# Editing a nanobody against an Mth938-like domain-containing protein

The target is an Mth938-like domain-containing protein from a Gammaproteobacteria bacterium.

Target sequence: MKMALDDTGGRNVITAYEPGRVTVRERVFERSVIILPTTLHADWRVTDTRALRASDFGPLLEKPPEVVILGSGDAQLFPNPSVMTTLMDLGVGIEVMDNAAACRTYNILLAEDRHVALALIFAADAESIDPGP

Starting nanobody, numbered sequentially along the chain: QVQLQESGGGLVQPGGSLRLSCAASGDINRKTIMGWYRQAPGHQRELVAVKGYSDGTLYTESVKGRFTISRDNARKMVYLQMNSLKPEDTAVYYCNAIKRSGSLTYRDPDEYWGQGTQVTVSS

Predicted complex (target, then binder):
């Protein structure tokens, strides 16, 4: 899915999304990523929402947003409640939805000049072929 | 502005304990997140623990159950009780304060860092 939006003054707008792939401005990411309006964390190694820990959001804490929009993959899947309560207790809201909805919601909040982060989880490669010797 | 001063570092044997202290001076508000990061030689600075004004607390996985962060808002102090210390805990520990904006318009928060205090865990 491509999302055509007006230029947002150099901020990290989502310009396309499809399962397994997100385009942030002109950059393509195929692995889990945290996106903020002016920076991003492309080395985010989360691949399973059910295994998500509050400490996995450590990168956000140097520039804590008001809310994180968590994309849990192709469908909405809630992380352990303790992850959500930990973030909320630090003053960081969290909302969970599928990745496509997360991208759209983030773009809306970005256009409203809100302090928002987008965290997108992409599952590890589903191909489990053993490459025998 | 905000100034941070750490104390309490030192040399300790494996299994020992240390208590780090950080005194903040200047303008700290209720949206300020305070905590500790550490940096070992040749490594990137990493989060150890942070605490919000009230109940919020987050630890990196490698220190859970061994380290306890606490905060005295009236005295503008943050502490790190470090128990069951291991050689891999050897690093310079930095106090950190992230003062979040009250602005409705997006703005990066103000970041403040102390000078660091050395913790060395060796037999």
């Amino acid at each position: 899915m491509k999302m055509a939006l007006d230029d947002t003054g150099g901020r990290n707008v989502i310009t396309a999304y499809e399962p397994g792939r997100v385009t942030v401005r002109e950059r393509v990411f195929e692995r889990s990523v945290i996106i903020l309006p002016t920076t991003l964390h492309a080395d985010w190694r989360v691949t399973d929402t059910r295994a998500l820990r509050a400490s996995d959001f450590g990168p956000l804490l140097e520039k804590p947003p008001e809310v994180v929009i968590l994309g849990s993959g192709d469908a909405q899947l809630f992380p352990n409640p303790s992850v959500m309560t930990t973030l909320m207790d630090l003053g960081v809201g969290i909302e969970v939805m599928d990745n496509a909805a997360a991208c759209r919601t983030y773009n809306i909040l970005l256009a409203e000049d809100r302090h928002v982060a987008l965290a997108l989880i992409f599952a590890a490669d589903a191909e489990s072929i053993d490459p025998g010797p | 502005q905000v100034q941070l001063q750490e104390s309490g570092g030192g040399l300790v044997q494996p299994g020992g304990s240390l208590r780090l202290s950080c005194a903040a001076s200047g303008d700290i508000n209720r949206k300020t997140i305070m905590g500790w990061y550490r940096q070992a030689p040749g490594h990137q600075r990493e989060l150890v623990a942070v605490k919000g004004y009230s109940d919020g607390t987050l630890y990196t996985e490698s220190v859970k159950g061994r380290f306890t962060i606490s905060r005295d808002n009236a005295r503008k102090m943050v502490y790190l009780q470090m128990n069951s210390l291991k050689p891999e805990d050897t690093a310079v520990y930095y106090c950190n304060a992230i003062k979040r904006s009250g602005s409705l318009t997006y703005r990066d928060p103000d970041e403040y860092w102390g000078q660091g205090t050395q913790v060395t865990v060796s037999s």

All structures and binding effects here are computed rather than measured, and may be mistaken.

Design 1. The edit is isoleucine 33 to tyrosine in CDR1, where the isoleucine rests against the target's Pro64. Predicted binding is greatly reduced, and no reliable pose emerges. A broad, rigid ring may be hard to accommodate beside that proline. The starting nanobody remains the incumbent.

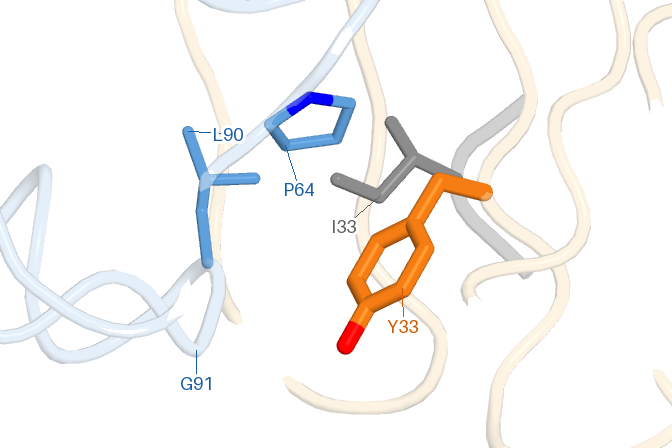
Isoleucine 33 to tyrosine, laid onto the earlier pose near target Pro64, Leu90 and Gly91, with the old side chain gray, the new one orange and target residues blue. Only one of the repeated predictions is pictured each time, with dashes for its possible hydrogen bonds; the discussion ignores those that don't recur across predictions.

Design 2. Proline 109, a CDR3 residue lying against the target's Lys63, changes to valine. The modelled interface deteriorates sharply, leaving the nanobody's placement uncertain. Proline restricts the backbone, so valine may loosen a loop shape needed for docking.

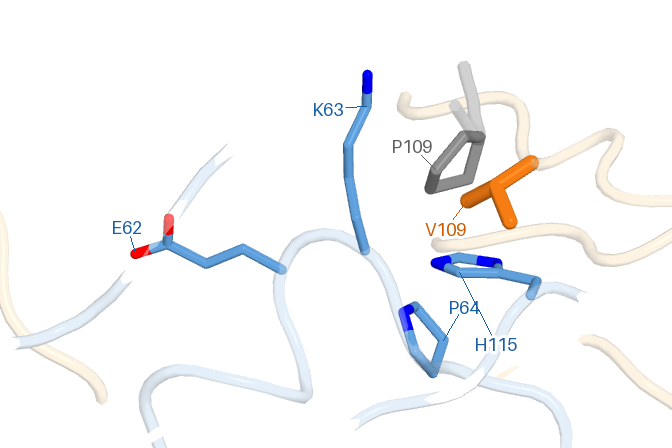
Proline 109 to valine, with target Glu62, Lys63, Pro64 and His115.

Design 3. CDR3 takes three edits: isoleucine 98 to leucine, threonine 105 to phenylalanine and arginine 107 to glycine. Ile98 contacts the target's Pro64, while Thr105 and Arg107 only graze its Asp113 and His115, respectively. This design is predicted to bind far worse. Without a dependable pose, the loss cannot be traced to any one edit.

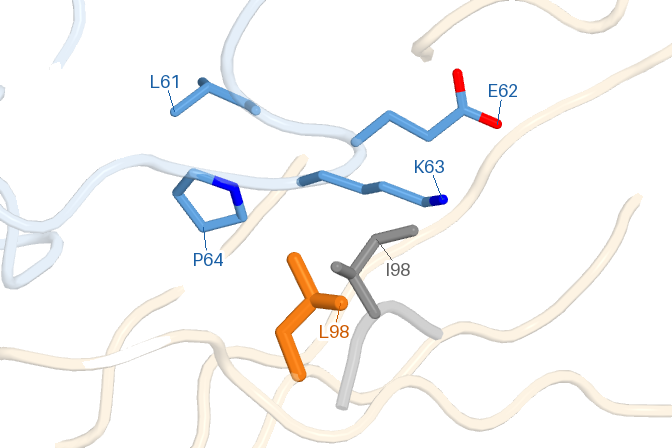
Isoleucine 98 to leucine, with target Leu61, Glu62, Lys63 and Pro64.

Design 4. The edits are threonine 57 to leucine and leucine 58 to methionine in CDR2, plus arginine 100 to tryptophan in CDR3. Thr57 brushes the target's Thr86 and Leu90, and Leu58 lies against its Ala54, Ser55, Leu61 and Leu90. Arg100 touches target Pro64 and hydrogen-bonds to the backbone of Pro65, Leu90 and Gly91. Predicted binding is much reduced, with no credible pose. Tryptophan cannot reproduce arginine's spread of hydrogen-bond donors, a plausible cause, although the other edits may contribute.

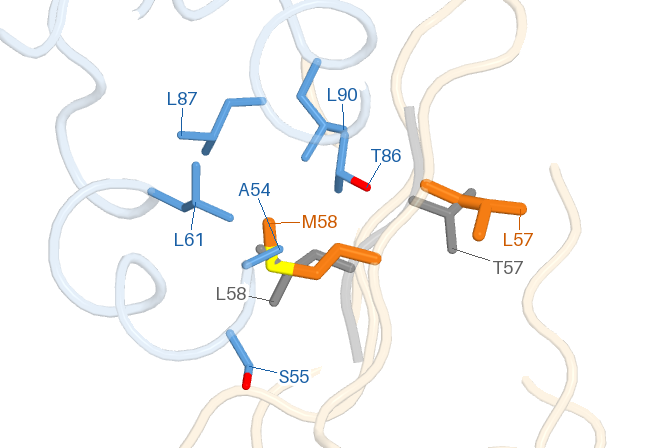
Leucine 58 to methionine and threonine 57 to leucine, with target Ala54, Ser55, Leu61, Thr86 and Leu90.

Design 5. Tyrosine 59 changes to leucine and tyrosine 106 to threonine. Tyr59, in CDR2, skims the target's Ser55. Tyr106, in CDR3, lies against target Asp113 and His115 and shares a backbone hydrogen bond with Asp113. The modelled interface deteriorates. Thr106 keeps the Asp113 contacts but loses His115, and the binder's Leu47 leaves target Leu61. New contacts, including a salt bridge from binder Arg45 to target Glu62, apparently do not make up for the lost packing.

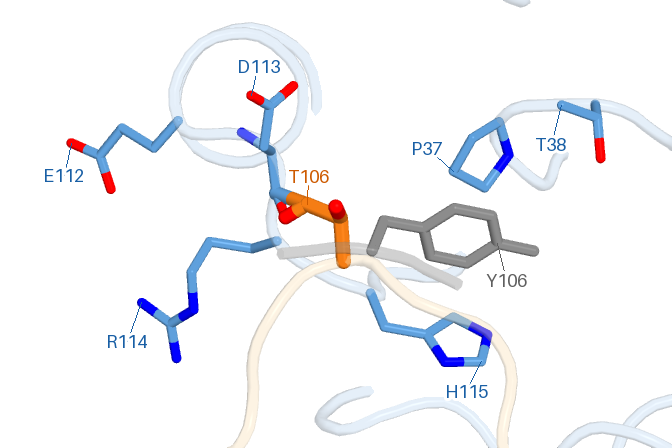
Tyrosine 106 to threonine, with target Glu112, Asp113, Arg114 and His115.

Design 6. The edits are isoleucine 33 to arginine and threonine 105 to glycine, replacing residues that rest on the target's Pro64 and graze its Asp113, respectively. Predicted binding is improved, and this design becomes the incumbent. The pose shifts: Arg33 hydrogen-bonds to the backbone of target Leu61 and leans on Leu90, while Gly105 makes no lasting contact. The binder's Tyr37 also bonds to that Leu61 backbone, its Val50 meets target Leu90, and its Ser54 backbone bonds to target Asp89. Binder Glu61 lets go of target Arg53 and Ser55. Arginine's flexible stem and polar tip seem to suit this mixture of hydrophobic surface and exposed backbone, though the glycine may share the credit.

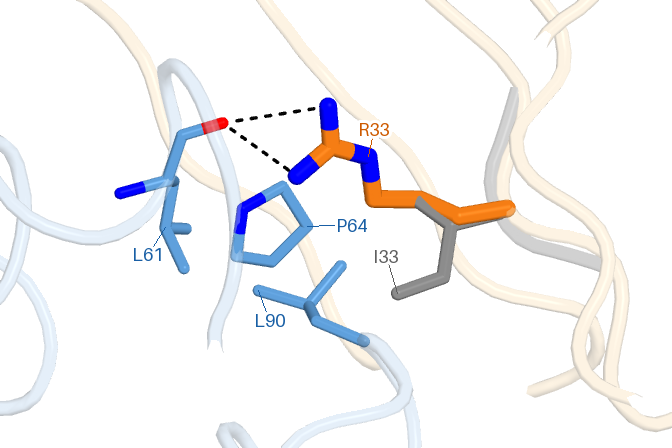
Isoleucine 33 to arginine, with the old binder laid onto the new pose beside target Leu61, Pro64 and Leu90.

Design 7. Glycine 52, which sits in CDR2 just within reach of the target's Asp89 and Leu90, changes to leucine. The nanobody is predicted to bind much worse and finds no convincing pose. There may be no room for a side chain, or the loop may need a backbone conformation that favors glycine.

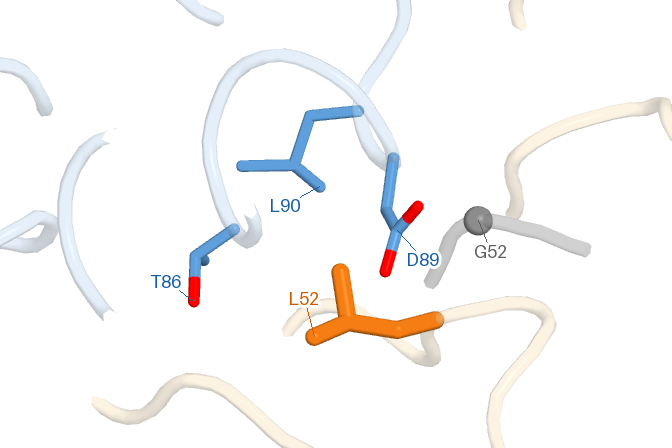
Glycine 52 to leucine, with target Thr86, Asp89 and Leu90.

Design 8. The edits are glycine 52 to serine, tyrosine 53 to threonine and serine 54 to histidine. All three CDR2 residues lie near the target's Asp89, the first two touching it lightly and Ser54 bonding to it through its backbone. Predicted binding is steeply reduced, and the pose is unresolved. This fits a need for glycine at 52, but the neighboring edits could also disturb the loop.

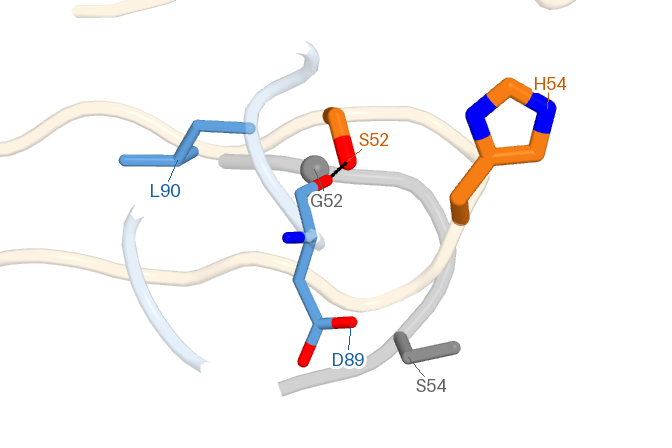
Glycine 52 to serine and serine 54 to histidine, with target Asp89 and Leu90.

Design 9. Isoleucine 98, against the target's Pro64, changes to leucine, this time alone. The modelled interface improves, giving a new incumbent. Leu98 keeps the proline contact, and the binder's Tyr53 gains a backbone hydrogen bond to target Asp89. Moving the side chain's branch outward may let the nanobody seat more snugly. The same edit appeared in design 3, so its companions or the earlier background probably explain that loss.

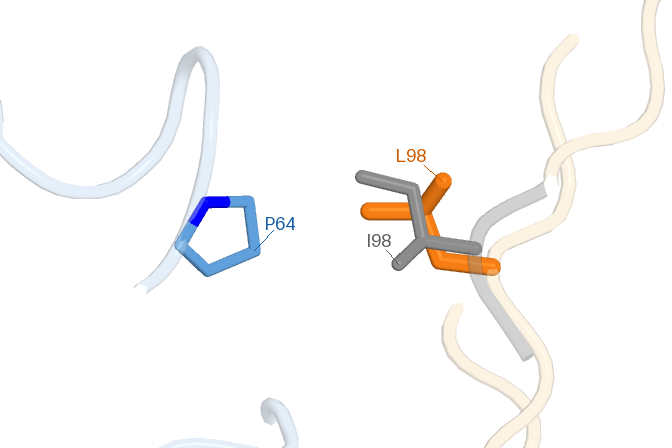
Isoleucine 98 to leucine, with target Pro64.

Design 10. The edits are serine 54 to threonine, aspartate 108 to proline and aspartate 110 to tyrosine. Ser54 bonds through its backbone to the target's Asp89, Asp108 now hydrogen-bonds to target His115, and Asp110 has no stable partner. Predicted binding is reduced. Thr54 adds a hydrogen bond to Asp89, Pro108 lies against target Glu66, and Tyr110 stays free. Further hydrogen bonds form elsewhere, but the binder's Val50 and Leu58 both lose target Leu90. That hydrophobic packing may be worth more than the polar gains.

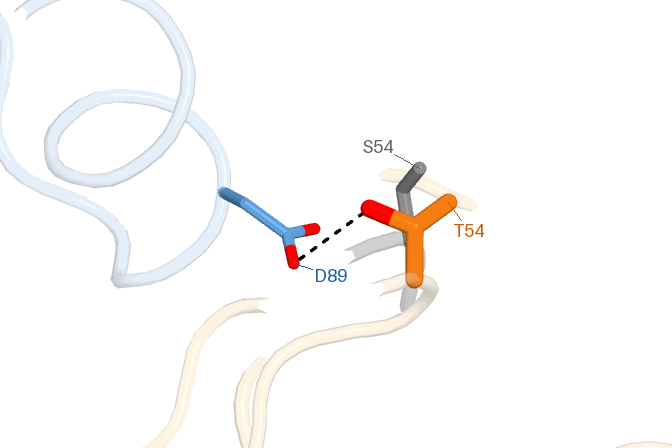
Serine 54 to threonine, with target Asp89.

Design 11. Arginine 33 changes to serine, valine 50 to proline and lysine 51 to aspartate. Arg33 bonds to the backbone of the target's Leu61, and all three touch its Leu90, Lys51 only faintly. This design is predicted to bind far worse. The nanobody adopts a different pose, with Ser33 on target Ile108, Asp51 grazing target Ala111 and Pro50 out of contact. Together, the edits probably remove the hold around Leu90.

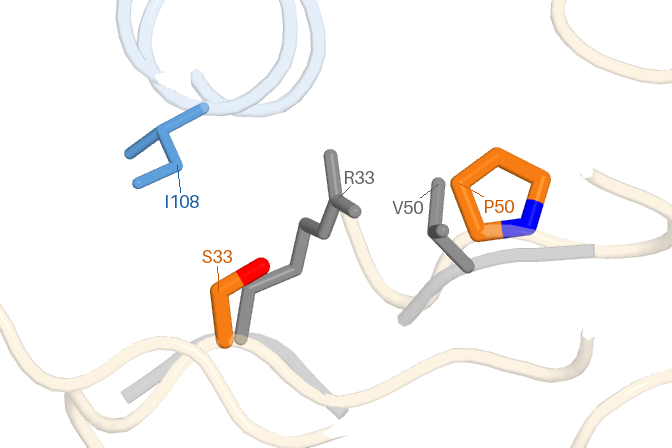
Arginine 33 to serine and valine 50 to proline, with the old binder laid onto the new pose near target Ile108.

Design 12. The edits are leucine 58 to tyrosine, glycine 105 to phenylalanine and tyrosine 106 to tryptophan. Leu58 contacts the target's Ala54, Ser55, Leu61 and Leu90. Gly105 has no steady partner, and Tyr106 now only brushes target Glu66. The nanobody is predicted to bind better and takes over as incumbent. Trp106 settles against the target's Val67, Ile69, Glu95 and Leu109, hydrogen-bonds to Glu95, and bonds through its backbone to Arg114. Phe105 also rests on Glu95, and Tyr58 covers target Gly58 and Leu61. The binder's Arg33 and Arg100 gain bonds to the target backbone at Leu90 and Glu66, respectively. Tryptophan's large ring and NH donor look well matched to a hydrophobic patch bordered by an acid, but no edit is tested alone.

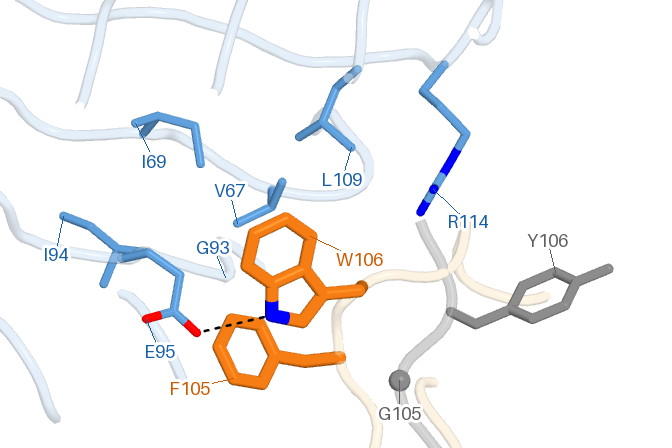
Tyrosine 106 to tryptophan and glycine 105 to phenylalanine, with the old binder laid onto the new pose beside target Val67, Ile69, Glu95, Leu109 and Arg114.

Design 13. Glycine 52 changes to leucine and tyrosine 53 to serine. Gly52 skims the target's Asp89 and Leu90, and the Tyr53 backbone bonds to Asp89. The modelled interface deteriorates severely, with no trustworthy pose. As in designs 7 and 8, losing the glycine is the likely trouble.

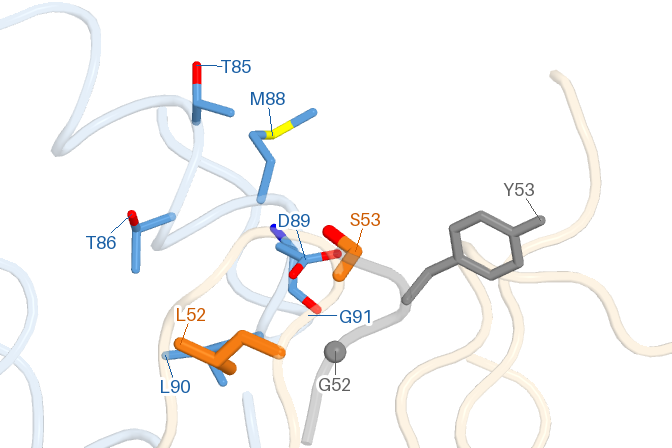
Glycine 52 to leucine and tyrosine 53 to serine, laid onto the earlier pose near target Thr86, Asp89 and Leu90.

Design 14. The edits are lysine 31 to arginine in CDR1, with aspartate 110 to tyrosine and glutamate 111 to aspartate in CDR3. None of the old residues holds a steady contact. Predicted binding is essentially unchanged, so the incumbent stays. The new side chains do not engage the target either. Binder Trp106 loses its contacts with target Val67 and Glu95, and why this costs so little is unclear.

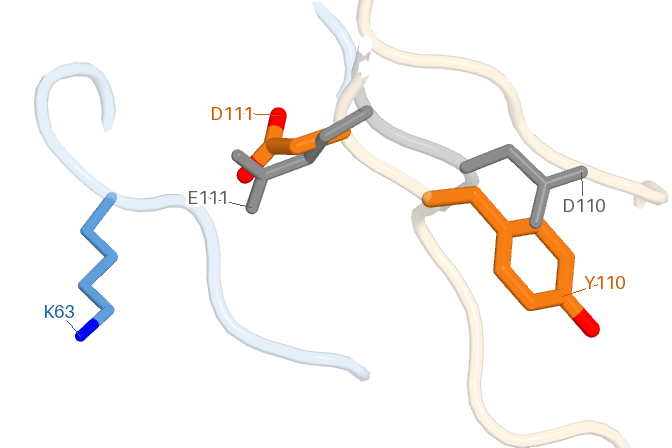
Glutamate 111 to aspartate and aspartate 110 to tyrosine, with target Lys63.

Design 15. Lysine 31 changes to phenylalanine, serine 54 to threonine and aspartate 108 to arginine. Lys31 is free, the Ser54 backbone bonds to the target's Asp89, and Asp108 sits against the like-charged target Glu66. The design is predicted to bind about as well as the incumbent, which is kept. Arg108 forms a salt bridge with Glu66, Thr54 adds a hydrogen bond to Asp89, and Phe31 finds no partner. Competition from water may leave these polar contacts with little net value.

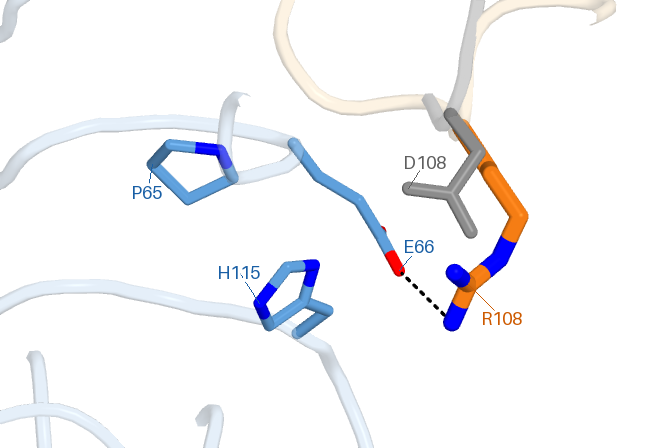
Aspartate 108 to arginine, with target Pro65, Glu66 and His115.

Design 16. The edit is leucine 98 to arginine, at the contact with the target's Pro64. Predicted binding is drastically reduced. Arg98 holds no steady contact, and the damage spreads: binder Leu47 loses its bond to target Glu62, binder Tyr58 leaves target Gly58, and binder Arg100 releases the backbone of target Pro65. A long, charged side chain probably cannot replace compact hydrophobic packing on the proline ring.

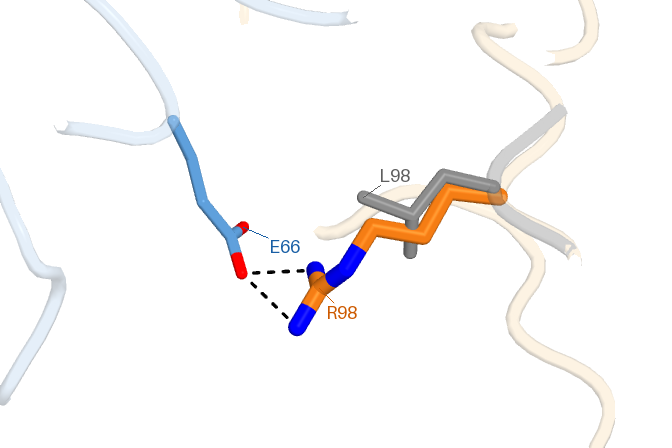
Leucine 98 to arginine, with the old binder laid onto the new pose near target Glu66.

Design 17. Arginine 107, in marginal contact with the target's Glu66, changes to glycine. The modelled interface is about as good as before, and the edit is not carried forward. Gly107 grazes target Glu66 and Arg114, while binder Trp106 loses its hydrogen bond to target Glu95. Neither that bond nor the arginine side chain appears essential in this pose.

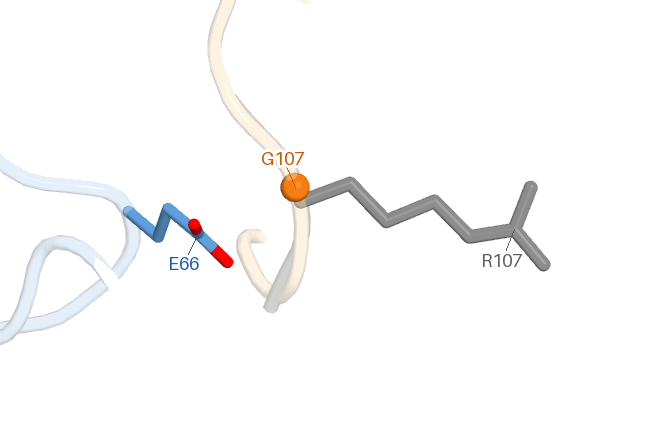
Arginine 107 to glycine, with target Glu66.

Design 18. The edits are glycine 56 to arginine and tryptophan 106 to lysine. The Gly56 backbone, in CDR2, bonds to the target's Asp89, while Trp106 engages its Val67, Ile69, Glu95, Leu109 and Arg114. The nanobody is predicted to bind worse. Arg56 hydrogen-bonds to target Thr86 and lies along Asp89 and Leu90, but the backbone bonds from binder positions 55 and 56 to Asp89 disappear. Lys106 merely brushes target Glu66 and Arg114. Both the uncovered hydrophobic patch and the lost backbone bonds could contribute.

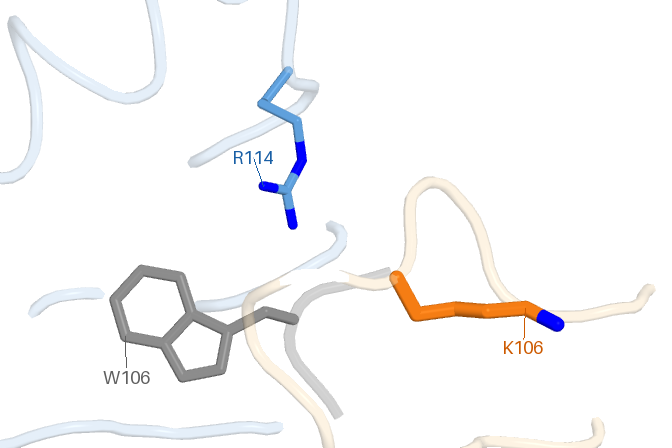
Tryptophan 106 to lysine, with the old binder laid onto the new pose near target Arg114.

Design 12 is the best overall, with a confidently modelled interface and predicted binding far better than the start. It carries Arg33, Tyr58, Leu98, Phe105 and Trp106.

Final sequence: QVQLQESGGGLVQPGGSLRLSCAASGDINRKTRMGWYRQAPGHQRELVAVKGYSDGTYYTESVKGRFTISRDNARKMVYLQMNSLKPEDTAVYYCNALKRSGSLFWRDPDEYWGQGTQVTVSS

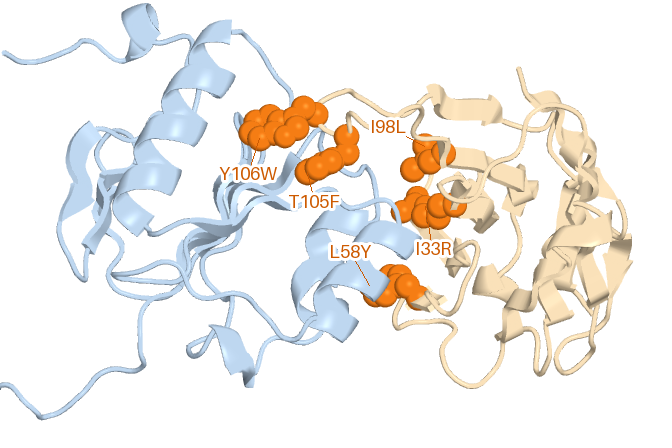
The final complex, with the target pale blue, the binder pale orange and side chains that differ from the start as orange spheres.

Around the target's Leu61 to Glu66 stretch and its Leu90, the predictions favor hydrophobic packing combined with hydrogen bonds to exposed backbone. On the binder, that means leucine at 98 against Pro64, arginines at 33 and 100 reaching the backbone, and nonpolar surface from Leu47, Val50 and Tyr58. The target's Asp89 is met by the backbone of binder residues 53 to 56, with glycine kept at 52. A large aromatic at binder position 106, with Phe105 beside it, suits the target's Val67, Ile69, Glu95 and Leu109, although its individual contacts vary.

The predictions argue against replacing the binder's Gly52, placing arginine at 98, or, at least in the starting pose, using tyrosine at 33 or valine at 109. Designs with threonine or lysine at 106 also fare worse, though each includes another edit. Extra polar contacts from positions 54 and 108, and edits at 31, 107, 110 and 111, bring no predicted gain in the designs tried.